Client: What is the starting design, and how does it sit on its target?

Consultant: It is a nanobody against a phosphopantetheine-binding protein from Pseudomonas. Every structure and binding effect here is computed, not measured.

Target: MQELNGGTQDTYERFLAVLQSFNQQGSQLLPDTYLTAIGIDSLTTISLLVELEVQLGIVIADEQLSADMFDTVQTLWNAIERQVL

Starting binder: QVQLVESGGGLVQAGGSLRLSCAASGSNFRFEVMGWYRQAPGKQREVVATSEEDGSTTYADSVKGRFTISRDNDKNTVDLQMNNLKPEDTADYYCRALNIDDDFWFELYWGQGTQVTVSS

Co-folded model of the target and the binder:
Amino acid sequence: MQELNGGTQDTYERFLAVLQSFNQQGSQLLPDTYLTAIGIDSLTTISLLVELEVQLGIVIADEQLSADMFDTVQTLWNAIERQVL
Amino acid sequence: QVQLVESGGGLVQAGGSLRLSCAASGSNFRFEVMGWYRQAPGKQREVVATSEEDGSTTYADSVKGRFTISRDNDKNTVDLQMNNLKPEDTADYYCRALNIDDDFWFELYWGQGTQVTVSS
């Protein structure tokens, strides 16, 4: 699979690293993996959001903040990608 | 209605200090996280520091060791002590308060901003 050079691929790798640091259950991080399967719940959702903002150097737009954003690895990345690009 | 009001901005010489304050009013609930963000001219807004209700804090790398966030949950206030200021710290500084309820509904509030200018 051919990835973009530089920014987007680097940001995706940082994104996965943040998710991995929250992965208390040791689950595989695939695009369709539910975030609850790695141990993310309502108590840790805000910690995850803030960590993503700090580590990726972004601020998530107000309109992106929704329950569906935190369903899976892919839905979370979709919201992040909009802020990077 | 919830309002966040920042204060404490101004003009300061490099190496100086400022203390920013943010007070939330009009809310009967505590915020899960409050924090300070900044936006320099021509740049995207970025996180500076956050404070969670449980006392956890985060800092952008560029401010670690120079800035200290502190929070008073009883007063719904969050302060940012900024020491050893640099021209690169020049920006509009915004307070943000964020909450999520049991149904995963986000409530997000921003202040109007307070300007900090650090002269060289």

Numbering runs sequentially along each chain, without an antibody scheme. The binder's CDR1 and CDR2 lie against a target helix bearing I46, S47, V50 and V54. Its framework meets target E53, V59 and D62, while CDR3 reaches from target D41 across to L65 and F70. This design is the first template, the best so far, on which mutations are made.

Client: The first trial is F106E, in CDR3, where phenylalanine rests on target L65, S66 and F70. True or false: the variant is predicted to bind less tightly than the template.

Consultant: True, predicted binding is weaker. Glutamate finds no stable partner, and binder F104 loses touch with target S42. A charge probably suits this largely hydrophobic patch poorly.

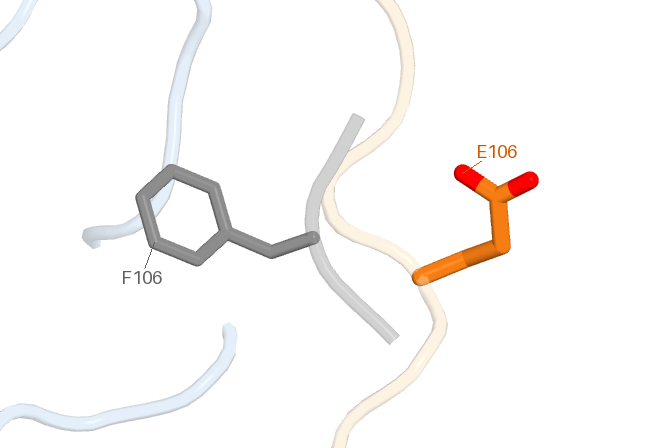
F106E, with no target residue near enough to draw and the old binder overlaid on the new pose; close-ups show old side chains gray, new ones orange and target residues blue. Only one of the repeated predictions is pictured each time, with dashes for its possible hydrogen bonds; a bond that most other predictions lack is treated as absent in the text.

Client: Take V33I, E52T and L108K together. Binder V33 touches target I46 and V50, E52 hydrogen-bonds to target S47, and L108 lies against target D62 and L65. Which way does affinity shift?

Consultant: Neither way; predicted affinity is about unchanged. Isoleucine keeps valine's contacts, while threonine lets go of S47. Lysine keeps leucine's partners and hydrogen-bonds to the D62 backbone, and binder R96 gains a salt bridge to D62. Gains and losses may cancel.

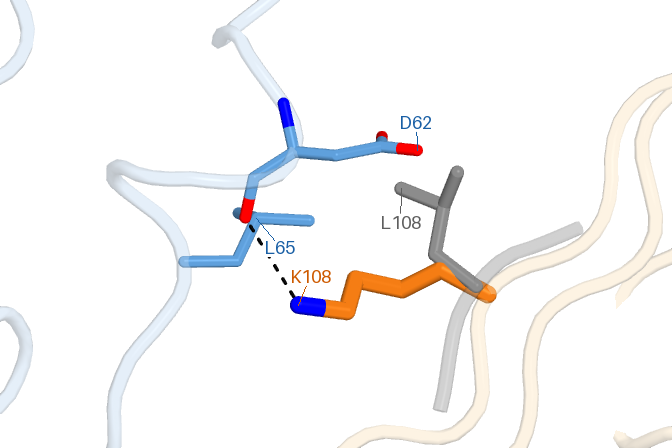
L108K with target D62 and L65.

Client: Is F104N expected to increase affinity? This CDR3 phenylalanine covers target D41, S42 and A67.

Consultant: No, little change is expected. Asparagine only grazes A67, so the ring's contacts seem to contribute little.

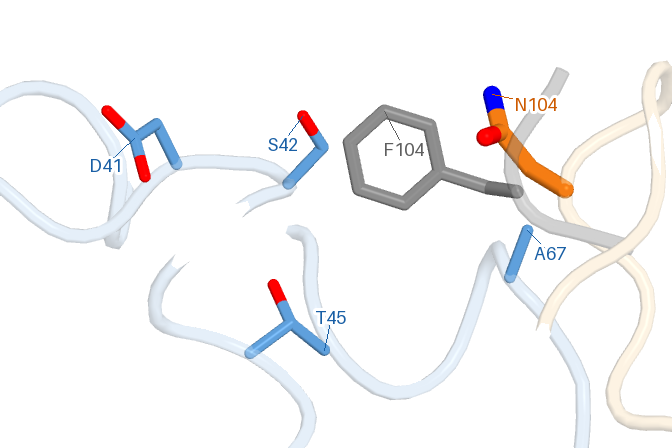
F104N with target D41, S42, T45 and A67.

Client: Tell me whether T50G, T58S and L98F together improve affinity. Binder T50, T58 and L98 touch target V50, V54 and I46, respectively.

Consultant: No, predicted affinity drops. Phenylalanine spreads over target I46, L49 and V50, serine keeps V54 and hydrogen-bonds to target E51, and binder R96 bridges to target D62. Glycine, though, loses V50. That loss or crowding by the new ring could be responsible, but no single mutation can be blamed.

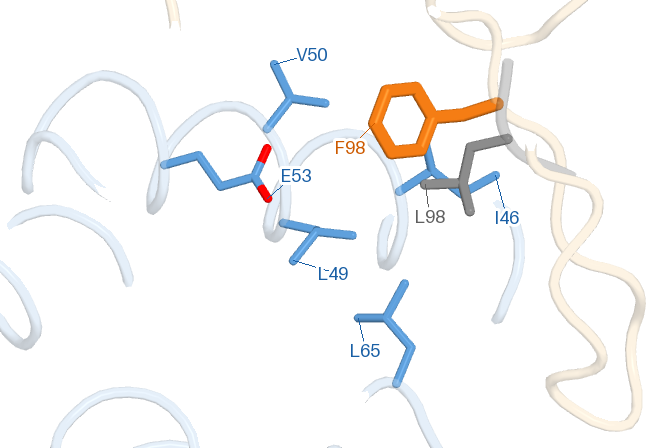
L98F with target I46, L49, V50, E53 and L65.

Client: True or false: L108S, replacing the CDR3 leucine against target D62 and L65, strengthens binding.

Consultant: True, modelled binding improves, and this becomes the template. Serine hydrogen-bonds to D62 and binder R96 gains its salt bridge there, although binder E52 packs less against target S47. A small hydroxyl plausibly suits the carboxylate better than leucine does. The bridge also appears in variants that bring no gain, so it is not the whole explanation.

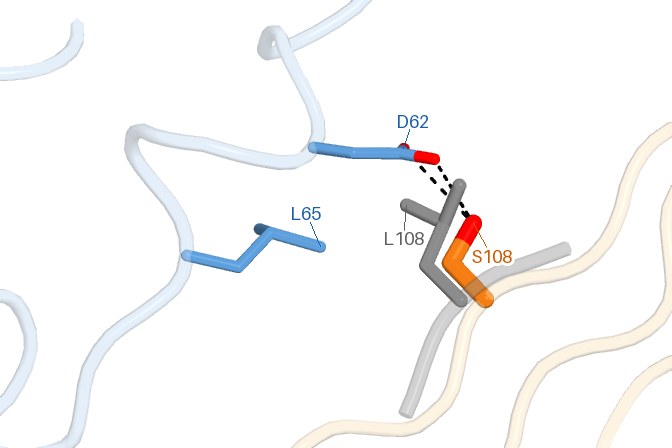
L108S with target D62 and L65.

Client: I need a binder at least as good as the template. Does T58G with Y59E and F106Q clear that bar? Binder T58 rests on target V54, which Y59 only brushes, and F106 now touches target L49, L65, S66 and F70.

Consultant: No, it is predicted to fall far short. Glycine and glutamine hold no lasting contacts, and glutamate still just skims V54. Binder R45 leaves target V59, though binder E52 and W105 pick up packing on target S47 and S66. Stripping two hydrophobic contact sites is the likely cost, consistent with F106E.

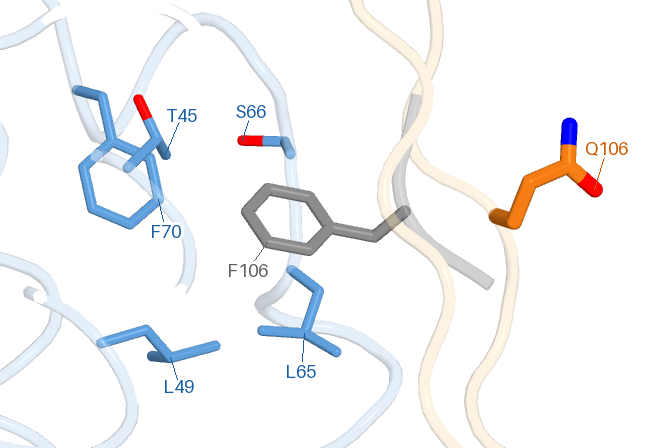
F106Q with target T45, L49, L65, S66 and F70.

Client: F106I replaces that same ring on target L49, L65, S66 and F70. True or false: it binds less tightly than the template.

Consultant: False; computed binding is roughly equal. Isoleucine retains only F70, which suggests that hydrophobic character matters more here than an aromatic ring. The template keeps phenylalanine.

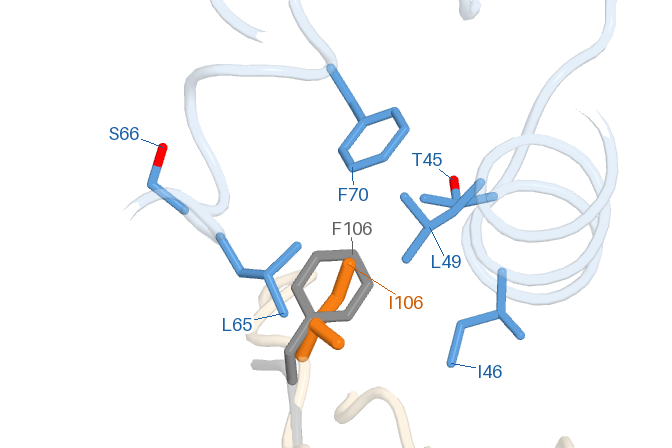
F106I with target T45, I46, L49, L65, S66 and F70.

Client: Predict how T58L shifts affinity. This CDR2 threonine touches target V54.

Consultant: Upward; predicted affinity rises, and L58 joins S108 in the template. Leucine reaches target V50 and E51 as well as V54, probably burying more of the helix's nonpolar face.

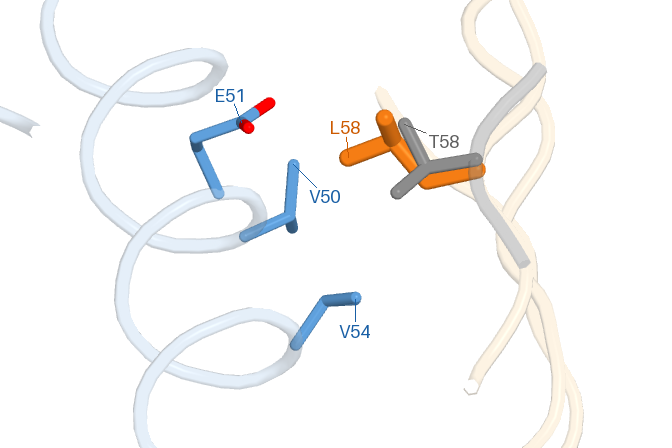
T58L with target V50, E51 and V54.

Client: Is W105G expected to increase affinity? This CDR3 tryptophan has no persistent contact with the target.

Consultant: No change to speak of is expected. Glycine makes no contact either, so there is apparently little to lose.

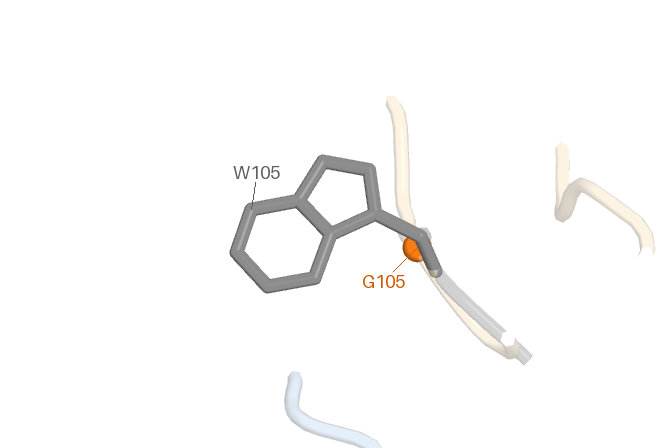
W105G, with no target residue near enough to draw.

Client: Does F104G improve affinity? It removes the binder's ring from target D41, S42 and A67.

Consultant: No, predicted affinity holds steady. Glycine hardly reaches A67 and, like asparagine, suggests the ring is dispensable.

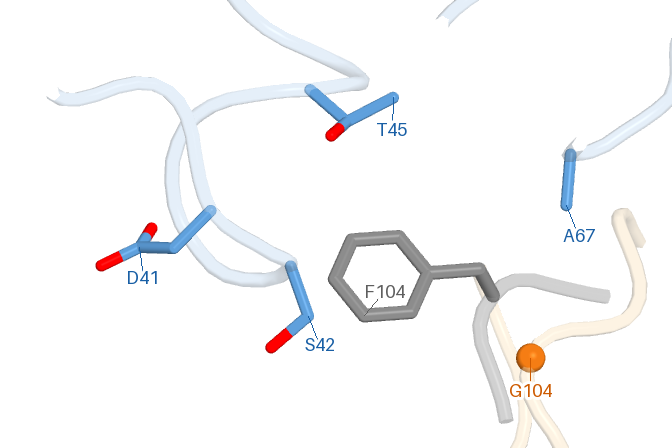
F104G with target D41, S42, T45 and A67.

Client: True or false: R96V strengthens binding. This CDR3 arginine forms salt bridges with target E53 and D62.

Consultant: False; predicted binding is far weaker. The variant cannot be placed on the target with confidence, so its contacts are unknown. Valine has neither the charge nor the reach to link those acids, which suggests that arginine anchors the interface.

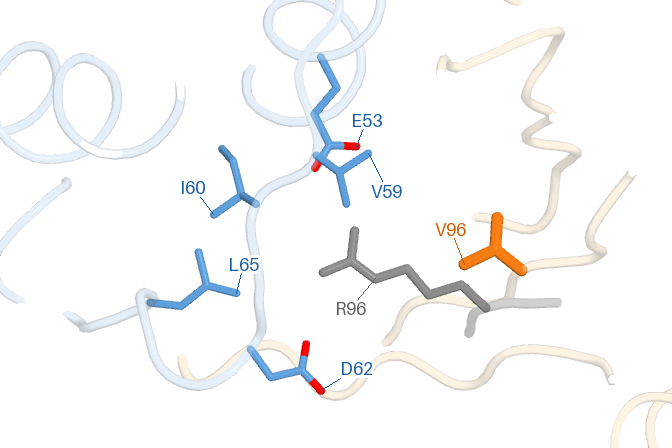
R96V with target E53, V59, I60, D62 and L65.

Client: Does E32K with V33N and F106I at least match the template? In CDR1, E32 touches target I46, and V33 touches I46 and V50. Binder F106 lies on target L49, L65, S66 and F70.

Consultant: Yes, it is predicted to surpass it, and all three mutations enter the template. Lysine and asparagine both touch I46, while isoleucine meets I46, L65 and F70. Target A67 passes from binder F104 to W105. These contacts do not clearly explain the gain. F106I alone was neutral earlier, so the CDR1 changes or the combination may matter. Swapping an acid for lysine might suit this acidic target, though no new salt bridge appears.

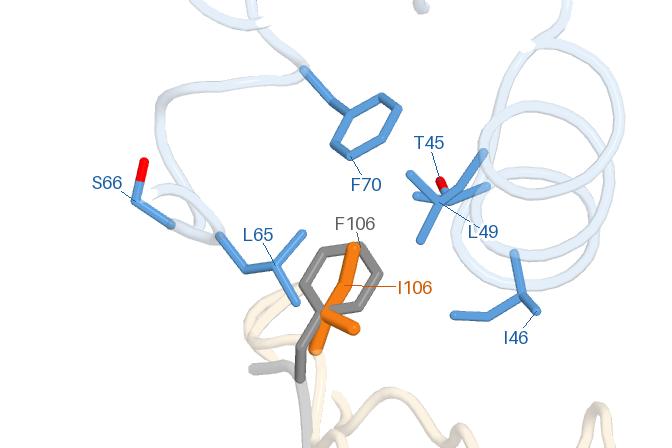
F106I with target T45, I46, L49, L65, S66 and F70.

Client: Consider W105G now that the tryptophan rests on target A67. True or false: the variant binds less tightly than the template.

Consultant: False; modelled binding is about the same. Glycine scarcely touches A67, while binder I106 adds contacts with target T45 and L49. Either that compensates or the tryptophan's contact is worth little.

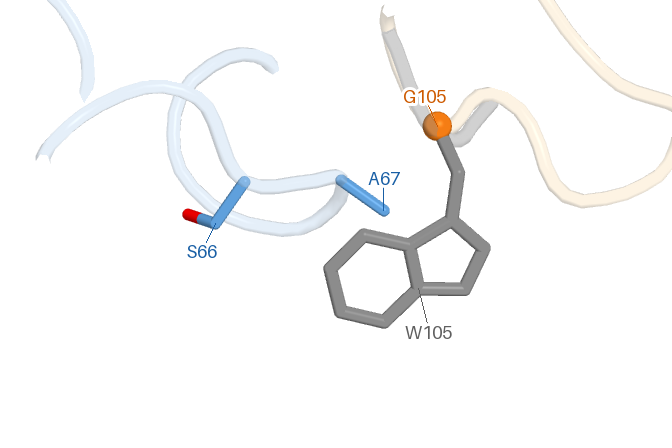
W105G with target S66 and A67.

Client: Which way does E53D move affinity? This is the binder's own E53, in CDR2, which has no regular partner on the target.

Consultant: Neither way; affinity is likely unchanged. Aspartate keeps the charge and also stays clear of the target.

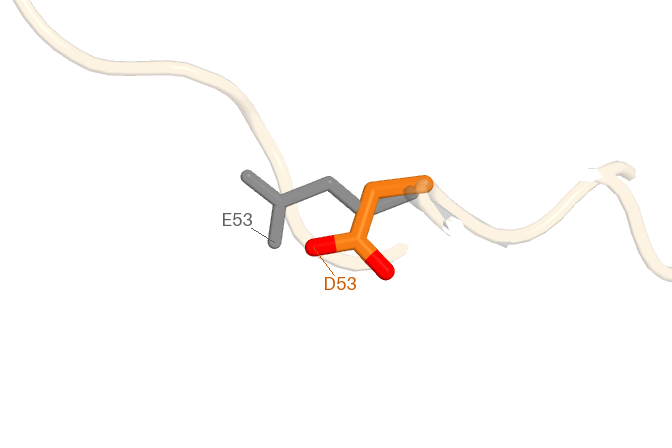
Binder E53D, with no target residue near enough to draw.

Client: Are E52T, L58A and S108Y together expected to increase affinity? Binder E52 hydrogen-bonds to target S47, L58 covers target V50, E51 and V54, and S108 hydrogen-bonds to target D62.

Consultant: No, a decrease is expected. Threonine only brushes target L43, S47 and V50, and alanine keeps just V54. Tyrosine lies against D62 and target L65 without the hydrogen bond. Binder R96 loses its bridge to D62, and binder V47 loses contact with target E53. Undoing two earlier gains probably explains the drop, though the effects cannot be separated.

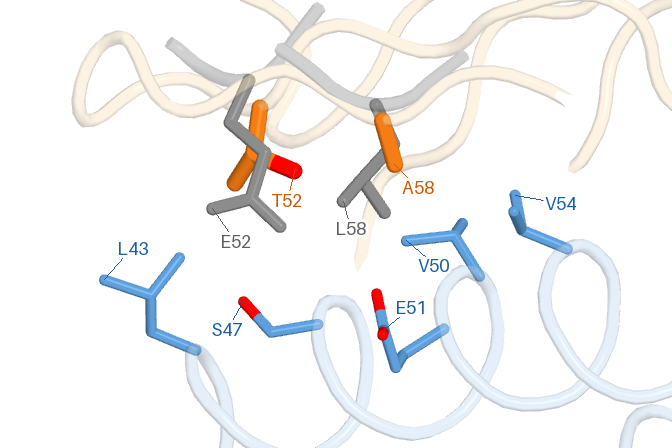
L58A and E52T with target L43, S47, V50, E51 and V54.

Client: Tell me whether E53D, I100L and F104G together improve affinity. Binder E53 is off the interface, I100 touches target S42, T45 and I46, and F104 touches target D41 and S42.

Consultant: No, predicted affinity stays level. Aspartate and glycine have no settled contacts. Leucine keeps S42 and I46, and binder I106 takes over T45, so the hydrophobic cover seems largely preserved.

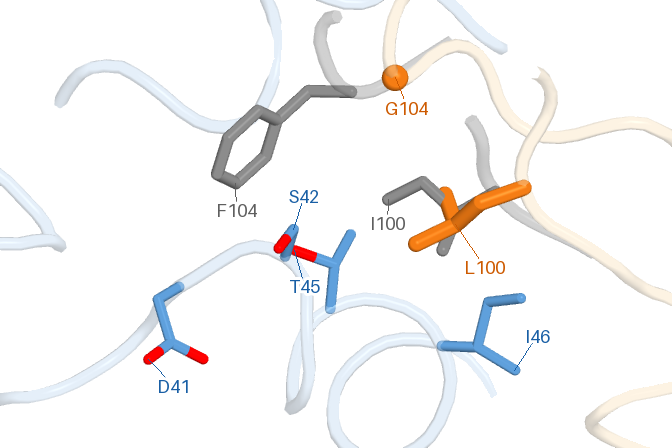
I100L and F104G with target D41, S42, T45 and I46.

Client: Which design is best overall?

Consultant: The template carrying E32K, V33N, T58L, F106I and L108S. It is predicted to bind far better than the start, with a confidently modelled interface.

Final binder: QVQLVESGGGLVQAGGSLRLSCAASGSNFRFKNMGWYRQAPGKQREVVATSEEDGSTLYADSVKGRFTISRDNDKNTVDLQMNNLKPEDTADYYCRALNIDDDFWIESYWGQGTQVTVSS

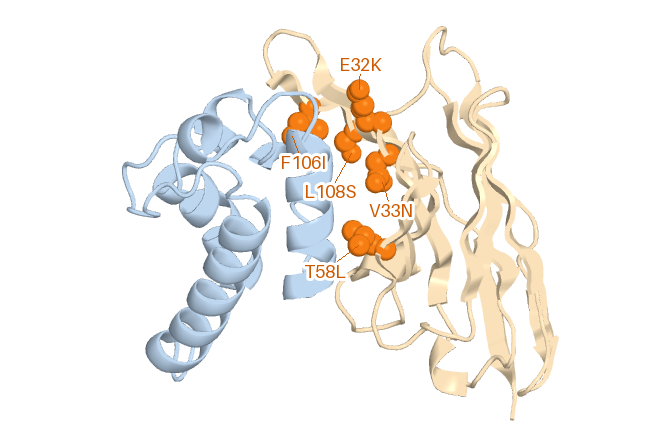
The whole final complex, with the target pale blue, the binder pale orange and side chains that differ from the start as orange spheres.

Client: What does this target want from a binder?

Consultant: The predictions favor arginine at binder position 96, bridging target E53 and D62, with a small hydrogen-bonding serine at 108. They favor leucine at 58 over target V50 and V54, and a hydrophobic residue at 106, either phenylalanine or isoleucine, facing target F70. Binder K32 and N33 are favored as part of a set with I106, and join L98 and I100 around target I46. Framework Y37, R45, V47 and W110 cover the stretch from target E53 to D62, but are untested.

Binder positions 104 and 105 tolerate glycine, and 53 accepts either acid. The predictions argue against valine at 96 and glutamate at 106 and, on evidence from combined mutations only, against glutamine at 106, a shorter side chain at 58 or tyrosine at 108.